Biochemist: The target is ribonuclease P protein component 2 from an unclassified Candidatus Altiarchaeales archaeon, or possibly one domain of it. Its sequence is: MFGWFSMPKLLPKTLRERNRYIAFEVVSNQRPSRRDLVSSLWYYHLRLWGEYGASRSSLWLMDWDKEKARGIIKVNHKSVDDVRATLALTSKIDRDDALIHVLKVSGTLKKARQAISK

The starting design is a 94-residue minibinder: SQEERIARFRELKGKHDALVEEYKDFPGLSDLYLAYVARFKQLAALFEKVAKEYEEGPSERKATTAERILDNLEAILELMRDAAAKMEEEAANS

Here is the predicted structure of the unmutated complex.
């Protein structure tokens, strides 16, 4: 009965998947809906990295404050640069010209939420 | 101030134009590098439009928009440099 105290439960940090959180702001004439923002992000992300590269990033929109046009994206720590490229190259959301401004890249959701709450 | 924003824009555009000139004859420019070049030009045109609109009718919203454009131009310039470095690494390793 030794299985429940086995060392395999304690994976080293280098083997564990880690997330990063990107706080961002959208500059556009209209404040986009969550749906339109997600659709545009995936459109550009897939065009840049293909299906395999895009899925590997584990890109997920965590928060979206439509009134402030601010949000938080969760990504795999190894894919932060790929997602930053996607954000920089995102030029339209639902036919409107758009610019995505990165406010902060954080290892914790708490710090990312602080960056967008101001 | 508008004068400070215009000065910052001219500095960023100068750096962009110098980088583009440095790599104009580089064989095998990457698609990512070229996408950044095009995006910079698009945002530079947008900055000029917003700066002109600010002079015709100053507002805090226009000032903030211009500053966000400048921040993004600077970020894209860094991405251009990173992409150019990767192109040189690939050429050296081929």

Where do the two meet?

Structural biologist: The binder's second and third helices lie across a site made of helix, loop and strand. From helix 2, binder L32 touches target W49, binder A35 and Y36 cover a hydrophobic patch around target L89, and binder R39 reaches the target backbone around T90. From helix 3, binder R68, D71 and N72 face the strands carrying target E25, V27, L99 and H101. All structures and effects on binding here are computed, not measured.

Biochemist: In short, what is the expected effect of Y36I on binding?

Structural biologist: Essentially none is expected. Binder Y36 rests against target A85 and L89, while the smaller isoleucine reaches only L89. Elsewhere, binder L79 gains contact with target A85, and binder A35 loses target L89. These changes may roughly cancel, and the starting design remains the best design so far.

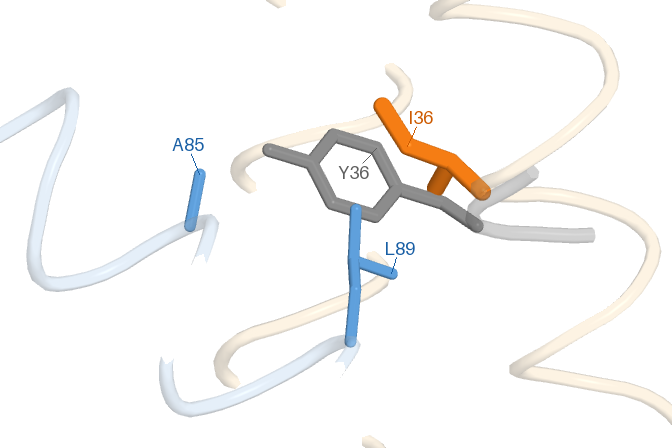
Y36I beside target A85 and L89, with the old side chain in gray, the new one in orange and target residues in blue. Throughout, dashed lines are the polar contacts of just the one model drawn; only those that persist from model to model count as bonds in the text.

Biochemist: Would R68D+I76V make the binder better?

Structural biologist: Probably not; it is predicted to be far worse. Binder R68 forms a salt bridge with target E25 and lies against V27 and H101, while binder I76 only grazes target A88. The mutant cannot be placed reliably on the target. An aspartate facing E25 could be repelled, but the effects of the two mutations cannot be separated.

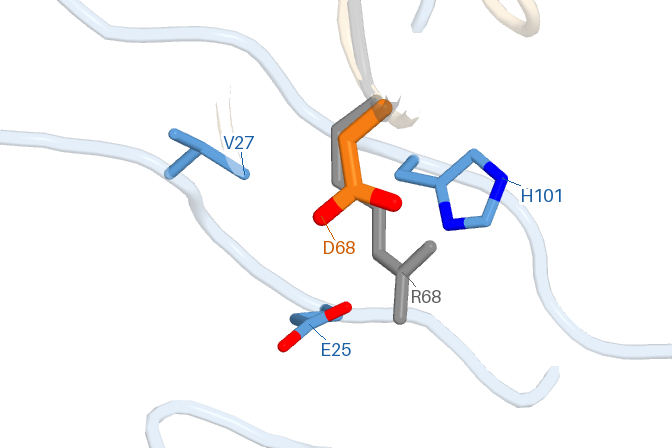
R68D near target E25, V27 and H101, with the mutant laid onto the earlier design's pose.

Biochemist: If R68Y were made, would binding suffer?

Structural biologist: Yes, predicted binding suffers badly. Tyrosine cannot reproduce the arginine's salt bridge to target E25, which may matter in this sequence. No trustworthy binding position emerges, so I cannot say what the ring touches instead.

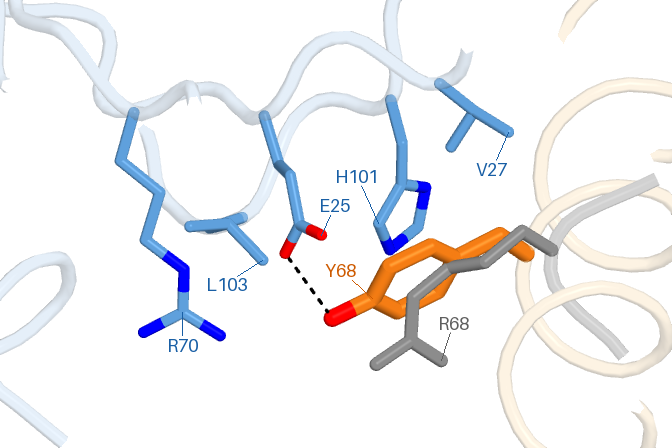
R68Y with target E25, V27, R70, H101 and L103.

Biochemist: How would binding shift if the binder took on Y36L+R68Y?

Structural biologist: It is predicted to strengthen greatly. Binder L36 keeps the contact with target L89 and gives up A85, which binder L79 now covers. Binder Y68 hydrogen-bonds to target E25 and lies against E25, V27 and H101, and the old arginine's positive charge is gone from beside target R70.

Since R68Y alone fares so poorly, leucine at 36 makes the difference when Y68 is present, perhaps by letting the helices settle differently. How Y36L would do alone is unknown. This mutant becomes the best design so far, and both mutations carry forward.

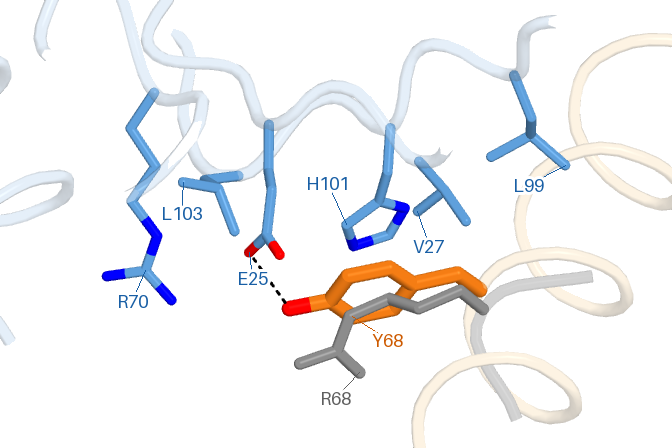
R68Y with target E25, V27, R70, L99, H101 and L103.

Biochemist: Does that design's binding survive L79M intact?

Structural biologist: No, it is computed to weaken sharply. Binder L79 sits against target A85, and with methionine there the complex has no dependable arrangement. Methionine is also hydrophobic, though longer and more flexible, and the contacts do not explain so large a loss.

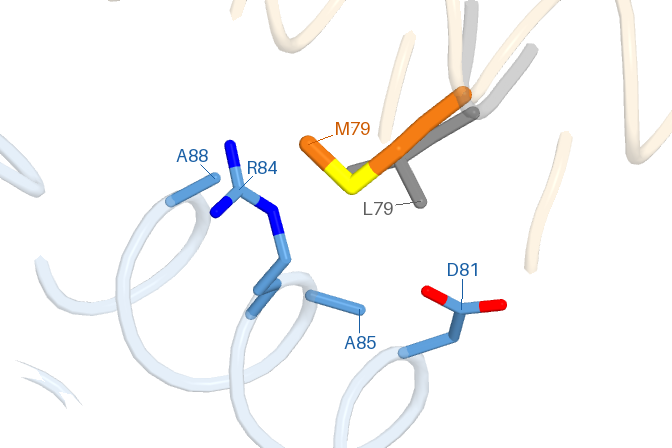
L79M beside target D81, R84, A85 and A88.

Biochemist: Could A35K weaken the interaction?

Structural biologist: Yes, it is predicted to weaken it. Like the alanine, binder K35 touches target L89, but it also brings a positive charge close to target R47. Repulsion is the likely cost, and the alanine stays.

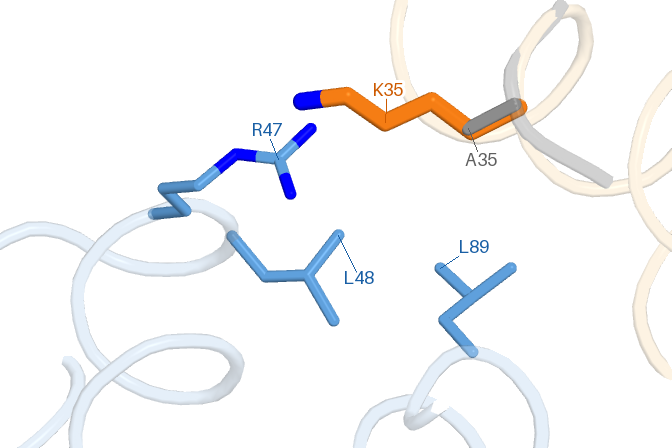
A35K beside target R47, L48 and L89.

Biochemist: What effect is expected from Y68F?

Structural biologist: It is expected to diminish binding greatly. Phenylalanine lacks the hydroxyl of binder Y68, so the hydrogen bond to target E25 disappears. The ring still meets target E25 and H101 but no longer V27. I infer that the hydroxyl helps seat an aromatic ring on this partly polar surface.

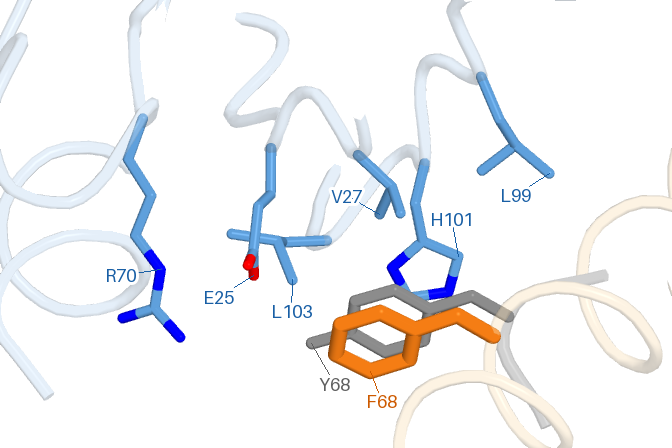
Y68F with target E25, V27, R70, L99, H101 and L103.

Biochemist: Would Y68D improve the binder?

Structural biologist: Probably not; the prediction is far worse, with no credible placement on the target. Aspartate removes the ring that lies against target V27 and H101. It also offers target E25 a negative charge in place of a hydrogen-bond donor, and either change could contribute.

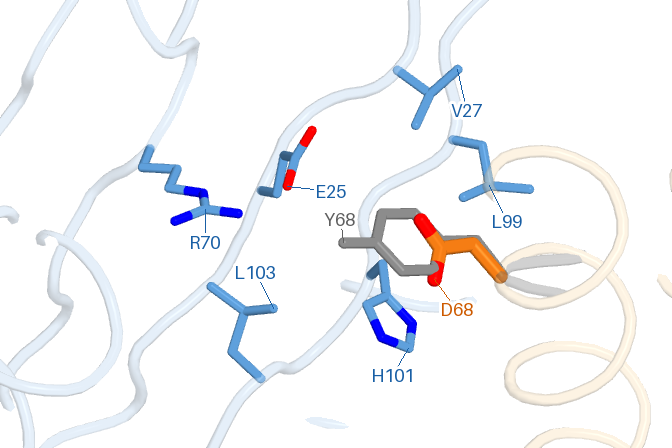
Y68D laid onto the earlier design's pose, with target E25, V27, R70, L99, H101 and L103.

Biochemist: Would binding suffer with A51S?

Structural biologist: No, predicted binding improves greatly. Binder position 51 is in helix 2, and neither alanine nor serine there makes a lasting contact with the target. The contacts do not explain the gain, though an indirect effect on the binder's own helices is possible. S51 joins L36 and Y68 in the best design so far.

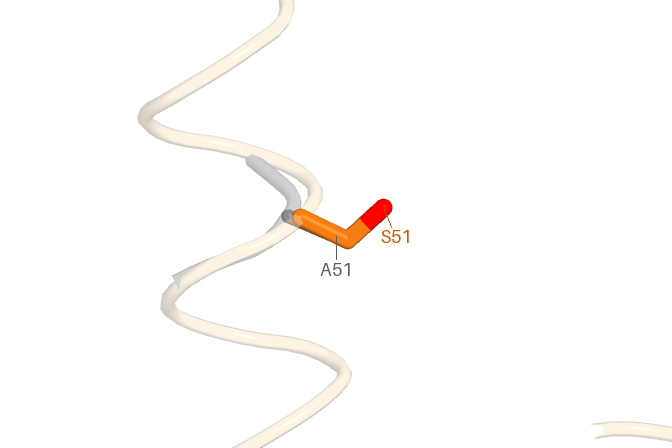
A51S, with no target residue close enough to be drawn.

Biochemist: How would binding shift with Y68V?

Structural biologist: It is predicted to stay about level. Binder V68 loses the tyrosine's contacts with target E25 and V27, keeps H101 and picks up L99. Meanwhile, binder D71 goes from resting against target H101 to hydrogen-bonding with it. These new contacts may compensate, so a hydrogen bond to E25 appears dispensable, at least with S51 present. With no clear gain, Y68 stays.

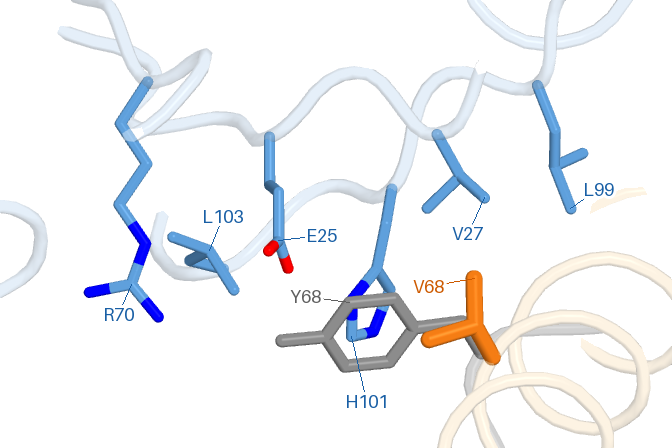
Y68V with target E25, V27, R70, L99, H101 and L103.

Biochemist: Does binding come through E89A intact?

Structural biologist: Yes, it is computed to be about the same. Binder E89, in helix 3, has no persistent contact with the target, and neither does the alanine, which probably explains why losing the charge matters so little. The mutation is not kept.

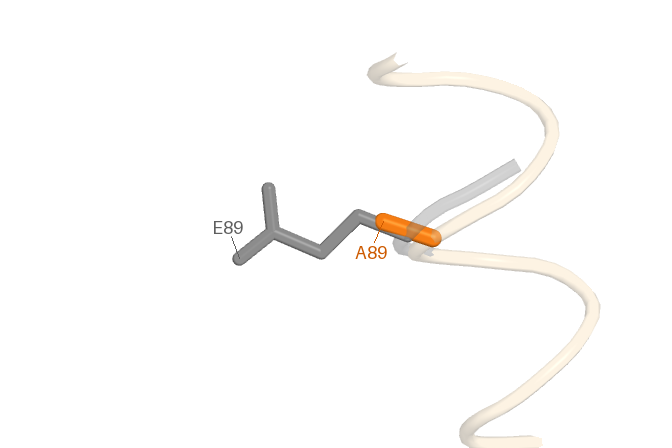
E89A in the binder, with no target residue near enough to be drawn.

Biochemist: Could L36I+R39M weaken the interaction?

Structural biologist: Yes, it is predicted to weaken it severely. Binder L36 rests on target L89, while binder R39 hydrogen-bonds to the backbone of target A88, T90 and A98 and lies along L89 and S91. The mutant finds no reliable position. Methionine's side chain cannot donate those hydrogen bonds, which makes it a plausible cause, but isoleucine at 36 may share the blame.

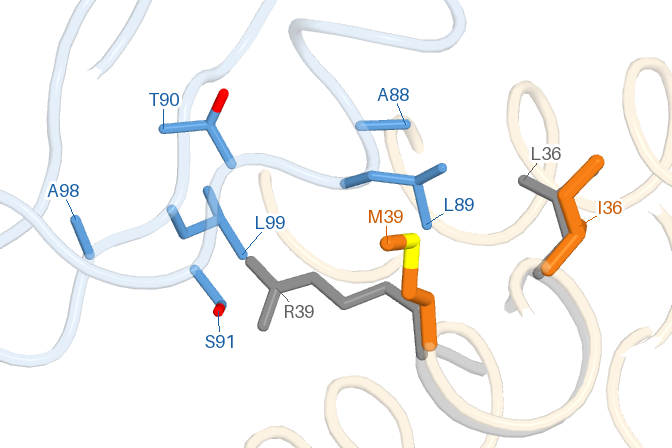
L36I+R39M laid onto the earlier design's pose, with target A88, L89, T90, S91, A98 and L99.

Biochemist: What is the expected effect of L79M in the design that now carries S51?

Structural biologist: Here it is expected to enhance binding. Binder L79 touches only target A85, whereas methionine extends across R84, A85 and A88 on the target helix. Binder D82 also no longer sits close to the like-charged target D81. Broader packing and less repulsion could both help.

Yet the same mutation is far worse with A51, so the benefit depends on the rest of the binder in a way the contacts do not reveal. With M79 added, this is the best design so far.

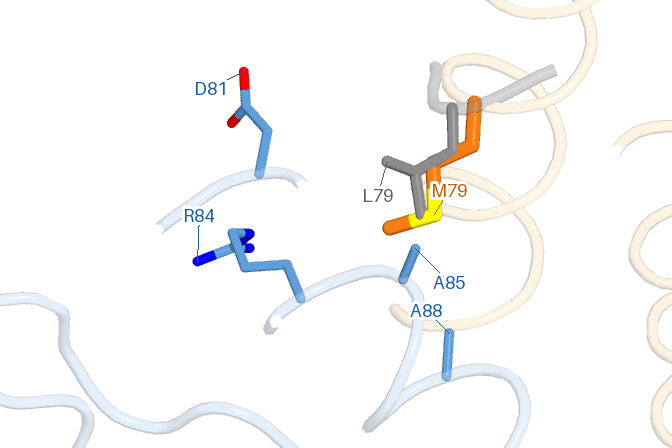
L79M with target D81, R84, A85 and A88.

Biochemist: Would A35K+I69V make the binder better?

Structural biologist: Probably not; it is predicted to be worse. Binder K35 again touches target L89 while placing its charge near target R47. Binder V69 settles against target L99, which the isoleucine only brushes. The loss fits the repulsion suspected for A35K alone, although the valine's own effect is unknown. Neither mutation is kept.

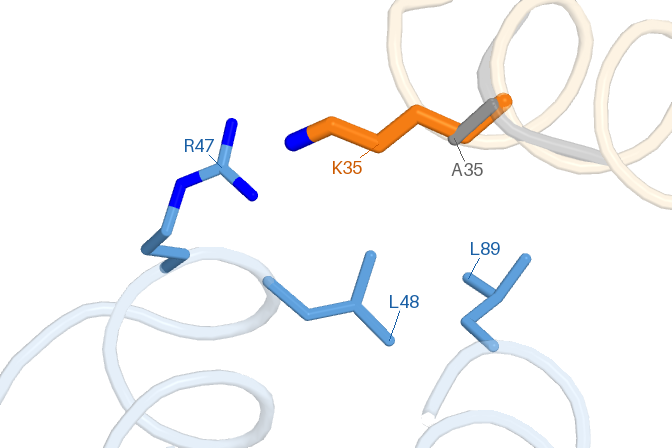
A35K with target R47, L48 and L89.

Biochemist: If R39D were made, would binding suffer?

Structural biologist: Yes, modelled binding suffers greatly, and the binder's placement becomes uncertain. Binder R39 presumably donates its hydrogen bonds to the backbone carbonyl oxygens of target A88, T90 and A98. Aspartate is much shorter and negatively charged, so it is probably a poor partner for those oxygens.

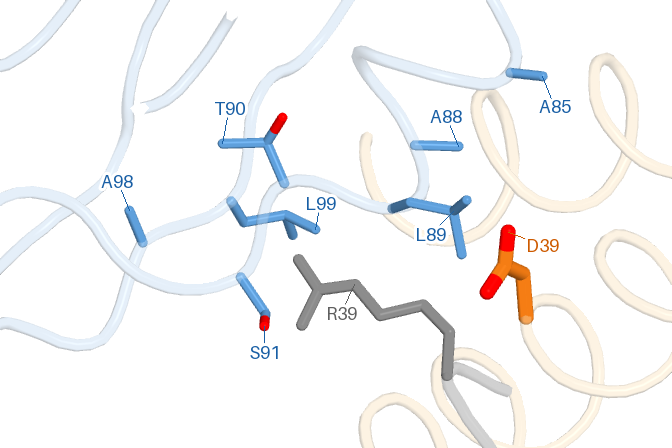
R39D with target A85, A88, L89, T90, S91, A98 and L99.

Biochemist: How would binding shift with L36E?

Structural biologist: It is predicted to weaken sharply, with no well-defined complex. Binder L36 gives target L89 a hydrophobic partner. Glutamate would put a charge against that nonpolar patch, and the cost of stripping away its water is a likely reason for the loss.

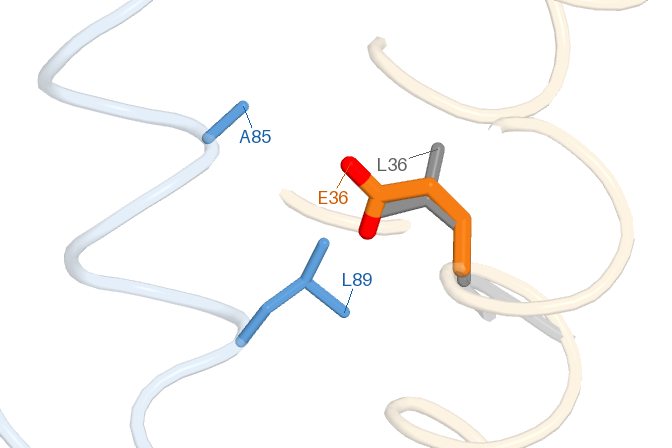
L36E laid onto the earlier design's pose, beside target A85 and L89.

Biochemist: Does binding survive R39W intact?

Structural biologist: No, it is computed to be far weaker, and where the mutant sits is unclear. Tryptophan is large, but its rigid ring has only one hydrogen-bond donor and no charge. It probably cannot link the backbone of target A88, T90 and A98 as binder R39 does.

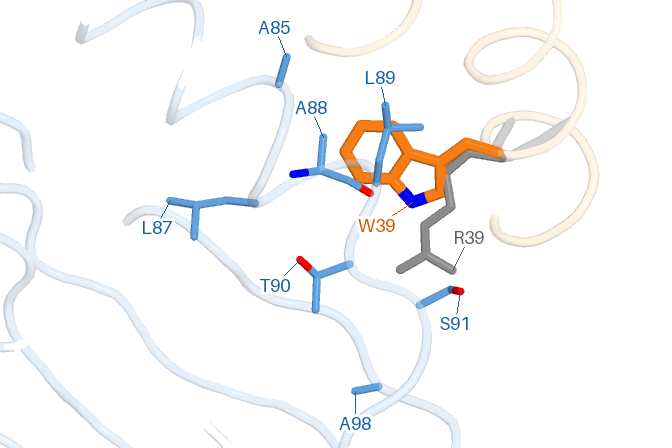
R39W with target A85, L87, A88, L89, T90, S91 and A98.

Biochemist: Which design is best overall?

Structural biologist: The one carrying Y36L+A51S+R68Y+L79M. It is predicted to bind far better than the starting design, and its interface is modelled with confidence. Its sequence is: SQEERIARFRELKGKHDALVEEYKDFPGLSDLYLALVARFKQLAALFEKVSKEYEEGPSERKATTAEYILDNLEAILEMMRDAAAKMEEEAANS

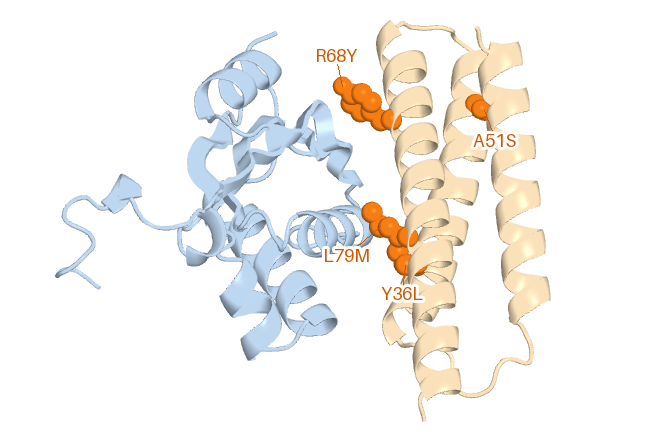
The whole final complex, with the target in pale blue, the binder in pale orange and the side chains that differ from the start as orange spheres.

Biochemist: So what does this target want from a binder?

Structural biologist: The predictions favor arginine at binder position 39, bonded to the backbone of target A88, T90 and A98; every mutant that replaces it fares far worse. Next to it, they favor nonpolar cover for target L89, from alanine at 35 and leucine at 36. At binder position 68, they favor a tyrosine reaching target E25, V27 and H101, when paired with binder L36, although valine does about as well in a design with S51. Binder L43, D71, N72 and I76 add contacts with target L99, H101 and A88. Serine at 51 helps with no steady contact, and methionine at 79 helps against the target helix only with that serine present.

The predictions disfavor lysine at 35 near target R47, acidic side chains at 36, 39 or 68, tryptophan at 39 and phenylalanine at 68. They also caution against judging a mutation in only one sequence, since R68Y and L79M each fare badly in one setting yet belong to the best design.